Changing a nanobody against a Glycomyces tail specific protease domain-containing protein

This site asks a binder to cover hydrophobic side chains while satisfying a charged glutamate and the backbone of a strand beside them. Nearby, a helix runs into a loop, mixing valines and a proline with flexible lysines. The target is a tail specific protease domain-containing protein from Glycomyces, and the sequence may represent just one domain.

Target sequence: MAETEDQLLGEFQRGPAIFTVFQTAKDPNVIRVDCRDNGGGPNPAATFLEGIGEPPYWHGAWNRDRWCPWIVAETRKVVKKPH

Starting nanobody: EVQLVESGGGLVQPGGSLRLSCAASGRTASRYSLAWFRQAPGQEREFVAGILWLSGYTLYADSVRGRFTNSRDNSKNTLYLQMNSLRAEDTAVYYCAATSSGVVRGLTDADGLDYWGQGTLVTVSS

Nothing here is measured: the structures and all effects on binding come from a model. Numbering is sequential along each chain and follows no antibody scheme.

In the starting nanobody's CDR2 loop, Leu52, Leu54 and Ser55 gather around target Glu11, while Leu52 and Tyr57 touch target Leu8. In CDR3, Gly102 and Val104 pair with the target strand's backbone, Val103 touches target Val78, and Arg105 reaches target Lys80 and Pro82. Every change is in the nanobody, and each mutant is built on and compared with the reference, the best design so far.

1. What happens when Leu54 in CDR2 changes to Gly? The change is predicted to be neutral, and the reference stays. Leucine lies against target Glu11, Phe12 and Gln13. Glycine gives up that packing, but its backbone still hydrogen-bonds to Glu11 and also reaches target Arg36, suggesting that the backbone matters more here than the side chain.

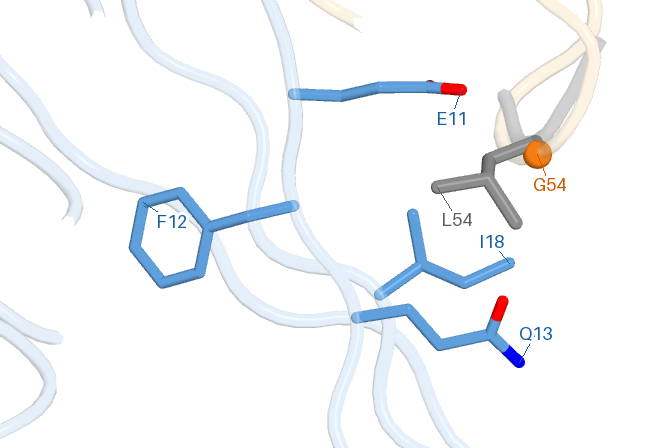
Leu54 to Gly, with the old side chain in gray, the new residue in orange and target Glu11, Phe12, Gln13 and Ile18 in blue. Each close-up shows one of several predicted models, with close polar atoms joined by dashes; the description keeps to bonds found in a majority of the models.

2. How does Tyr57 to Phe in CDR2 fare? Predicted affinity is about the same, so tyrosine remains. Either ring rests on target Leu8, and phenylalanine also meets target Phe22. The hydroxyl seems to contribute little on this hydrophobic patch.

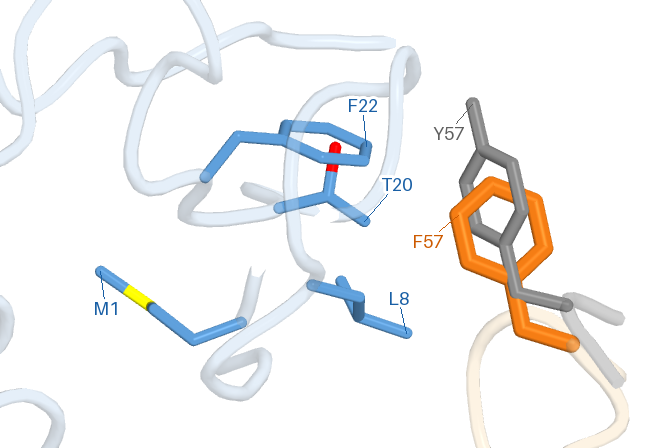
Tyr57 to Phe beside target Leu8, Thr20 and Phe22.

3. What follows from Val104 to Ile in CDR3? Computed binding goes down, and the change is dropped. Valine fits against target Leu8 and Leu9 and pairs backbone to backbone with Leu9, whereas the mutant cannot be placed reliably. Isoleucine's extra carbon may crowd a spot where the chains must approach closely.

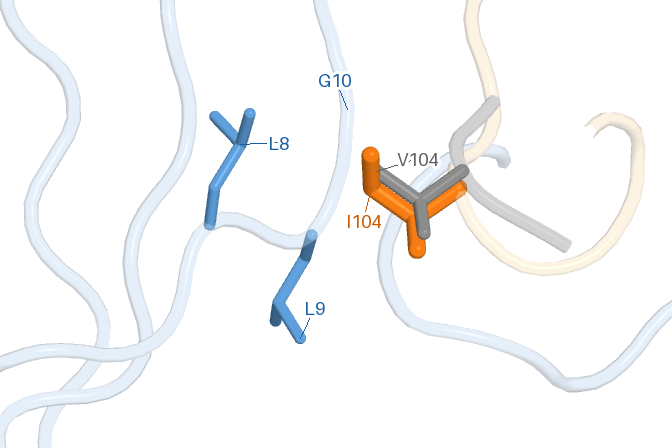
Val104 to Ile near target Leu8, Leu9 and Gly10.

4. What does Leu59 to Phe in CDR2 do? It is predicted to be beneficial, and this mutant becomes the reference. Leucine has no consistent partner, but phenylalanine reaches target Leu8, and nanobody Leu52 gains contact with target Gly10. The larger ring probably extends the hydrophobic cover over Leu8.

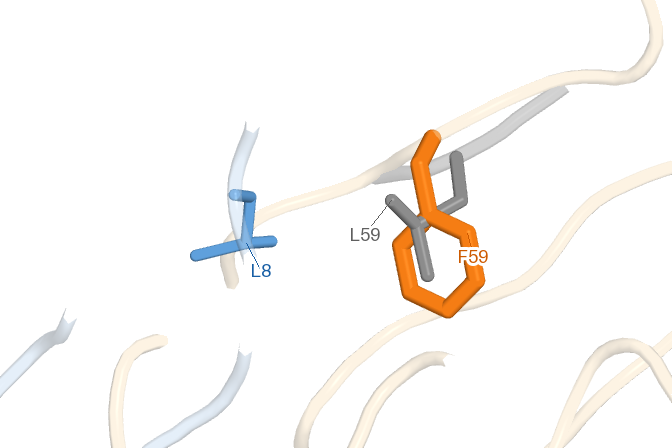
Leu59 to Phe with target Leu8.

5. How do Ser55 to Glu in CDR2 and Gly102 to Tyr in CDR3 fare together? Predicted affinity decreases sharply, and neither is kept. In the reference, Ser55 hydrogen-bonds to target Glu11 through backbone and side chain, and Gly102 pairs with that residue's backbone. The mutant has no dependable placement. Repulsion between glutamates or crowding by tyrosine could each be responsible.

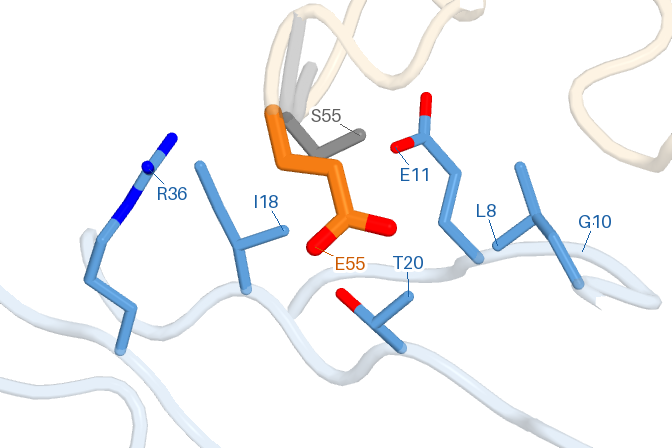
Ser55 to Glu, overlaid on the reference pose near target Glu11, Ile18, Thr20 and Arg36.

6. What is the effect of Leu52 to Tyr with Leu54 to Pro, both in CDR2? The pair is predicted to be strongly deleterious and is discarded. Leu52 sits on target Leu8, Gly10 and Glu11, and the Leu54 backbone hydrogen-bonds to target Glu11 and Arg36. No trustworthy complex emerges for the mutant. Tyrosine may be too large, and proline, lacking an amide hydrogen, could disrupt the backbone bonding.

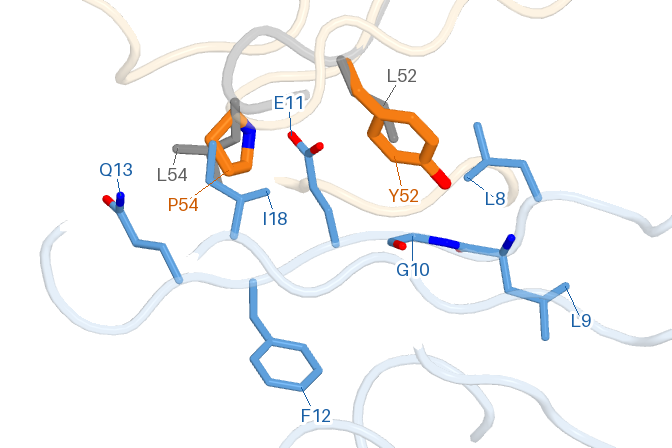
Leu52 to Tyr and Leu54 to Pro, overlaid on the reference pose along target Leu8 through Gln13.

7. What comes of Leu52 to Ile in CDR2 with Arg105 to Tyr in CDR3? Computed binding goes down, so the reference stands. Isoleucine keeps target Leu8 and Glu11 but loses Gly10, and nanobody Leu54 loses target Phe12. Arginine hydrogen-bonds to the backbone of target Val78, Val79 and Lys80 and touches Pro82; tyrosine instead bonds to the backbone of target Lys77 and leans on Lys80. Either rearrangement could carry the cost.

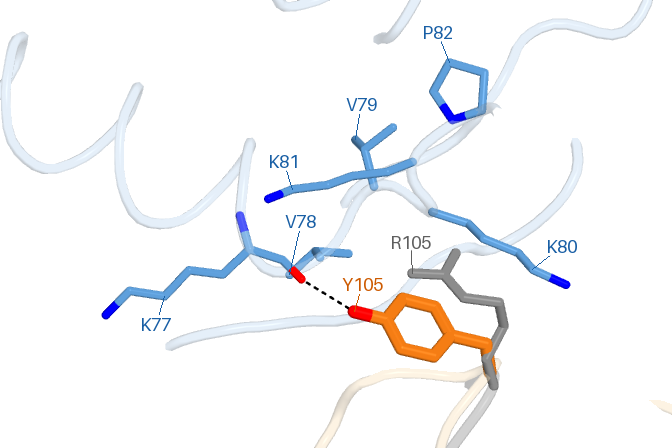
Arg105 to Tyr beside target Lys77 through Pro82.

8. How does the design respond to Leu52 to Phe in CDR2 and Val104 to Ala in CDR3? Predicted affinity decreases greatly, and both are set aside. Leu52 and Val104 share target Leu8 as a partner, and the mutant's position on the target is uncertain. A rigid ring may fit poorly at 52, while alanine may leave target Leu8 and Leu9 less covered.

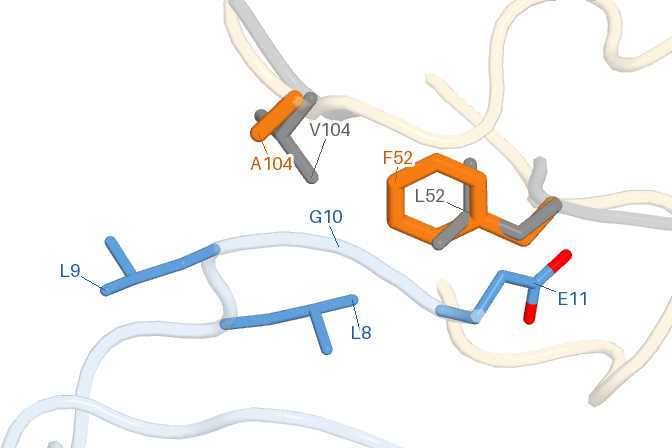
Leu52 to Phe and Val104 to Ala, overlaid on the reference pose by target Leu8 through Glu11.

9. What happens with Leu54 to Met in CDR2 and Arg105 to Trp in CDR3? Computed binding goes up, and both enter the reference. Methionine touches the same target residues as leucine and keeps the backbone bond to target Glu11, though not to Arg36. Tryptophan retains arginine's bond to the backbone of target Val78, loses those to Val79 and Lys80, and lies across Lys80, Lys81 and Pro82. Its broad ring plausibly suits the lysines' hydrocarbon stems and the proline, but neither change is tested alone.

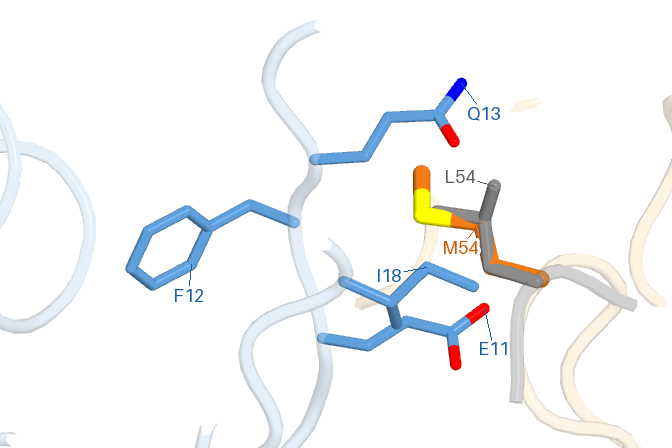
Leu54 to Met among target Glu11, Phe12, Gln13 and Ile18.

10. What results from Met54 to Phe in CDR2 with Asp109 to Glu in CDR3? The combination is predicted to be deleterious and is not adopted. Phenylalanine loses contact with target Phe12, though its backbone gains a bond to target Arg36. Asp109 only grazes target Lys81, whereas the longer glutamate forms a salt bridge with it. These contacts do not clearly explain the decline, though exposed salt bridges often add little because water competes for the charges.

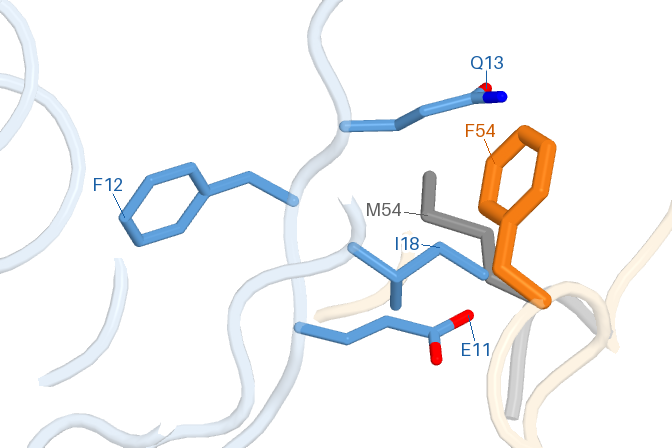
Met54 to Phe among target Glu11, Phe12, Gln13 and Ile18.

11. How do Trp53 to Gly and Met54 to Gly, neighbours in CDR2, fare? Predicted affinity increases, making this mutant the reference. Position 53 trades a backbone hydrogen bond to target Glu11 for a faint contact. Position 54 keeps its backbone bond to Glu11 but sheds its packing against target Glu11, Phe12, Gln13 and Ile18. Lost contacts cannot explain a gain; perhaps the glycines let the loop bend with less strain.

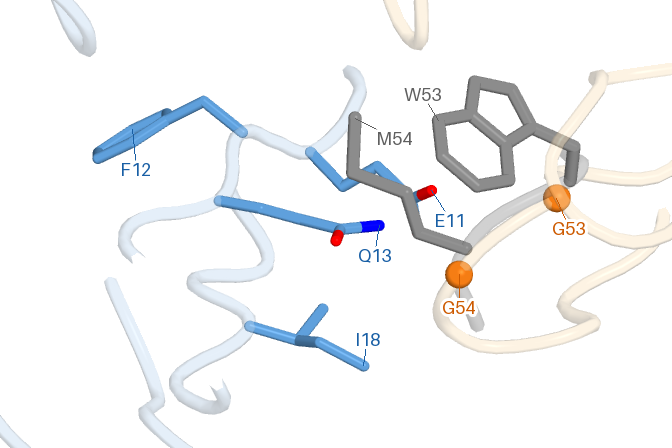
Trp53 to Gly and Met54 to Gly near target Glu11, Phe12, Gln13 and Ile18.

12. What does Ser55 to Asn in CDR2 do? Computed binding goes down steeply, and serine stays. Its hydroxyl and backbone both engage target Glu11, while the asparagine mutant finds no convincing placement. Asparagine can also donate hydrogen bonds, so serine's small size and geometry probably matter as well as its polarity.

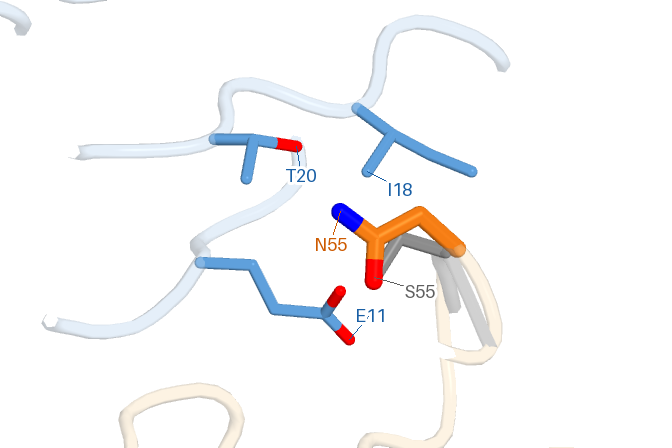
Ser55 to Asn, overlaid on the reference pose by target Glu11, Ile18 and Thr20.

13. What follows from Gly54 to Ser with Ser55 to Arg in CDR2? This mutant is predicted to be strongly deleterious and is dropped. Both replaced residues hydrogen-bond to target Glu11, and the new contacts cannot be assigned with confidence. Arginine complements glutamate in charge but may be too long for serine's place, although the change at 54 could contribute.

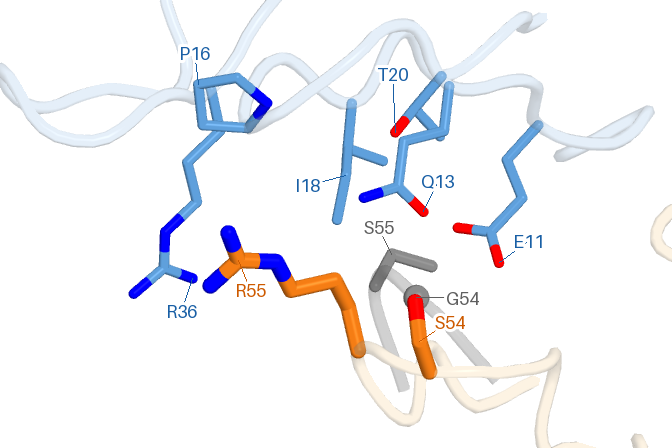
Gly54 to Ser and Ser55 to Arg near target Glu11, Gln13, Ile18 and Arg36.

14. What about Gly54 to Ser in CDR2 with Gly102 to Lys in CDR3? Predicted affinity decreases sharply, and both glycines remain. The backbone bonds to target Glu11 survive. Serine adds hydrogen bonds to target Glu11 and Gln13 and touches Ile18, lysine lies along Glu11, and nanobody Phe59 regains a contact with target Leu8 that the reference has lost. The added contacts leave the result unexplained; strain from replacing glycine is one possibility.

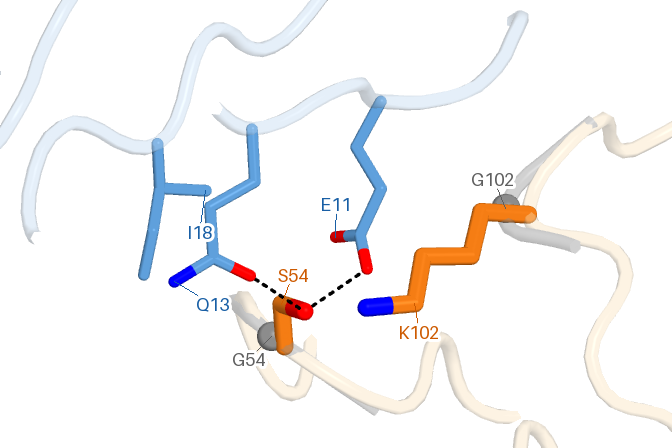
Gly54 to Ser and Gly102 to Lys with target Glu11, Gln13 and Ile18.

15. How do Gly54 to Glu in CDR2 and Trp105 to Phe in CDR3 affect the design? Computed binding goes far down, leaving the reference in place. Gly54 bonds to target Glu11 and Trp105 to the backbone of target Val78, but the mutant's binding geometry is unresolved. The new carboxylate may repel Glu11, and phenylalanine offers a smaller ring with no hydrogen-bond donor.

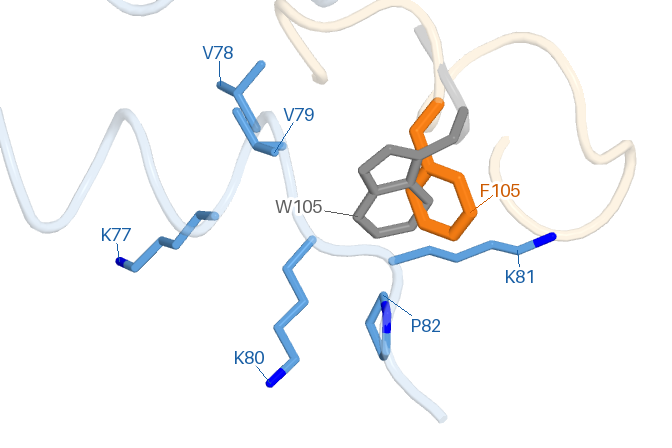
Trp105 to Phe, overlaid on the reference pose along target Lys77 through Pro82.

16. What is the effect of Leu52 to Val with Tyr57 to Lys in CDR2? Together they are predicted to be highly deleterious, and neither is retained. Leu52 covers target Leu8, Gly10 and Glu11, and Tyr57 spans target Leu8, Thr20 and Phe22. The mutant cannot be positioned reliably. Shortening one side chain and charging the other probably spoils the hydrophobic cluster around Leu8.

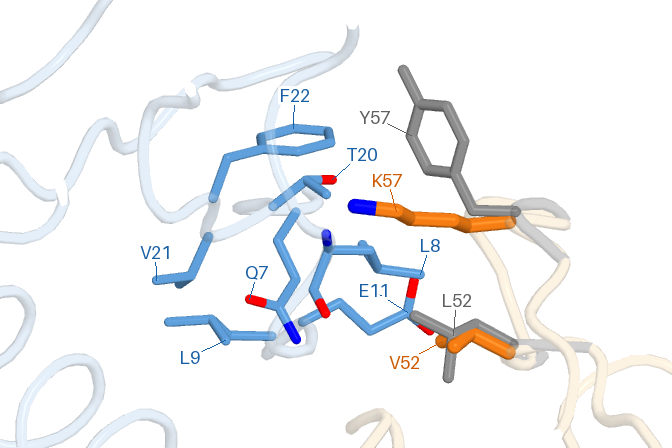
Leu52 to Val and Tyr57 to Lys, overlaid on the reference pose by target Leu8, Glu11, Thr20 and Phe22.

17. What comes of Gly53 to Ser in CDR2 with Gly102 to Leu in CDR3? Predicted affinity decreases greatly, so the reference holds. Position 53 still only brushes target Glu11. Leucine keeps the backbone pairing with Glu11 and adds side-chain contact, and nanobody Phe59 again meets target Leu8. The contacts do not account for the loss. Every mutant replacing Gly102 fares badly, hinting at a need for glycine, but each carries another change.

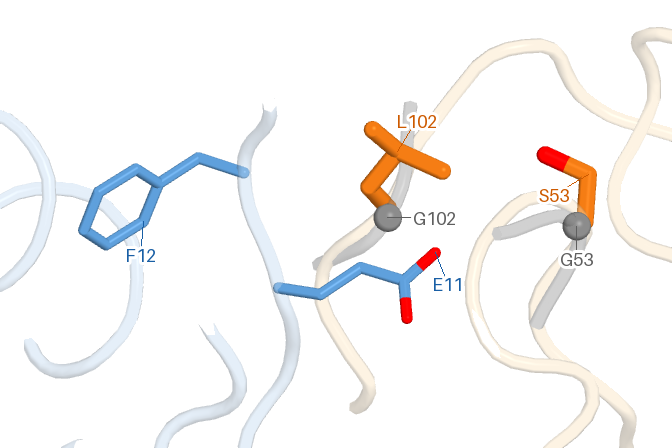
Gly53 to Ser and Gly102 to Leu beside target Glu11 and Phe12.

18. What does Leu52 to Ile in CDR2 do alone? Computed binding goes down sharply, and leucine is kept. Leucine contacts target Leu8, Gly10 and Glu11, whereas isoleucine holds only Glu11. The residues are isomers, so shape is the likely cause: branching nearer the backbone seems to prevent a close fit along the strand.

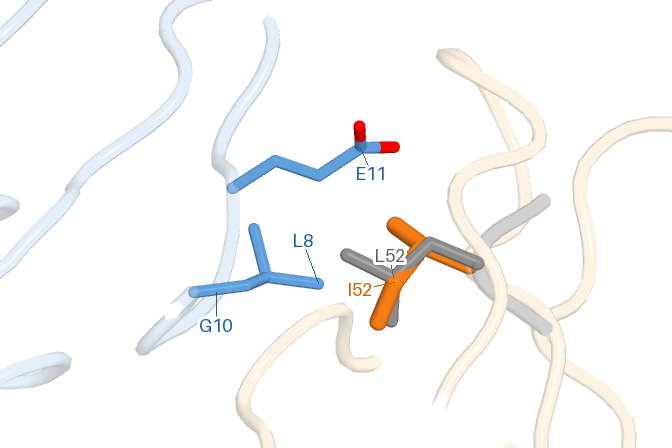
Leu52 to Ile with target Leu8, Gly10 and Glu11.

19. How do Tyr57 to Thr in CDR2 and Trp105 to Glu in CDR3 fare? The pair is predicted to be strongly deleterious and is discarded. Tyr57 covers target Leu8, Thr20 and Phe22, and Trp105 covers target Lys80, Lys81 and Pro82. The mutant yields no reliable complex. Lost aromatic surface at either position may be responsible, and any attraction between glutamate and the lysines appears insufficient to compensate.

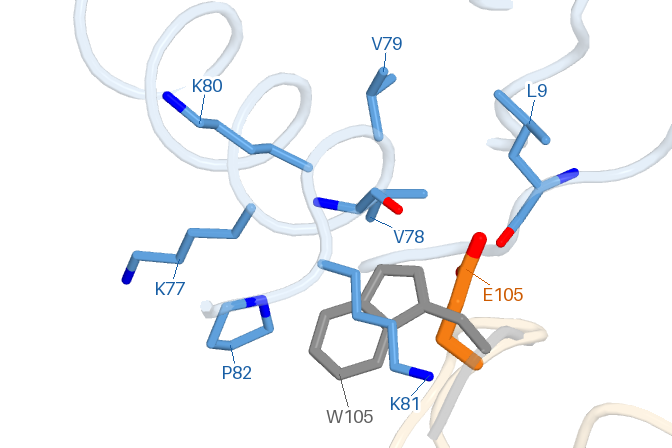
Trp105 to Glu, overlaid on the reference pose near target Leu9 and Lys77 through Pro82.

The best design overall is mutant 11, which differs from the start by Trp53 to Gly, Leu54 to Gly, Leu59 to Phe and Arg105 to Trp. Its computed binding is far better than the starting nanobody's, and its interface is modelled with moderate confidence.

Final nanobody: EVQLVESGGGLVQPGGSLRLSCAASGRTASRYSLAWFRQAPGQEREFVAGILGGSGYTFYADSVRGRFTNSRDNSKNTLYLQMNSLRAEDTAVYYCAATSSGVVWGLTDADGLDYWGQGTLVTVSS

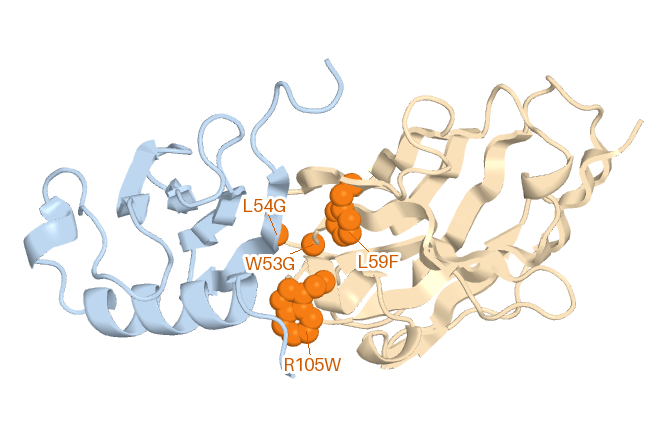
The final complex, with the target in pale blue, the nanobody in pale orange and the side chains that differ from the start as orange spheres.

The predictions favor a binder that fits closely along target Leu8 through Glu11. Nanobody Gly102 and Val104 supply the backbone pairing, and valine is preferred to isoleucine at 104. Leucine at 52 and an aromatic ring at 57, either tyrosine or phenylalanine, cover target Leu8. Phenylalanine at 59 is predicted to help, although its contact with Leu8 does not persist in the final model.

Around target Glu11, the predictions favor the small hydroxyl of nanobody Ser55 and a backbone free to hydrogen-bond at 54, where a large side chain is unnecessary. Glycines at 53 and 54 do well together. At the target's helix and loop, nanobody Val103 touches target Val78, and tryptophan at 105 combines a broad ring with a hydrogen-bond donor, though its benefit is seen only alongside another change.

The predictions argue against reshaping nanobody Leu52 or enlarging Ser55 or Val104. Less directly, through paired changes, they also argue against replacing Gly102, putting proline or glutamate at 54, or removing the rings at 57 and 105. At this site they favor a precise fit over simply adding contacts or complementary charges.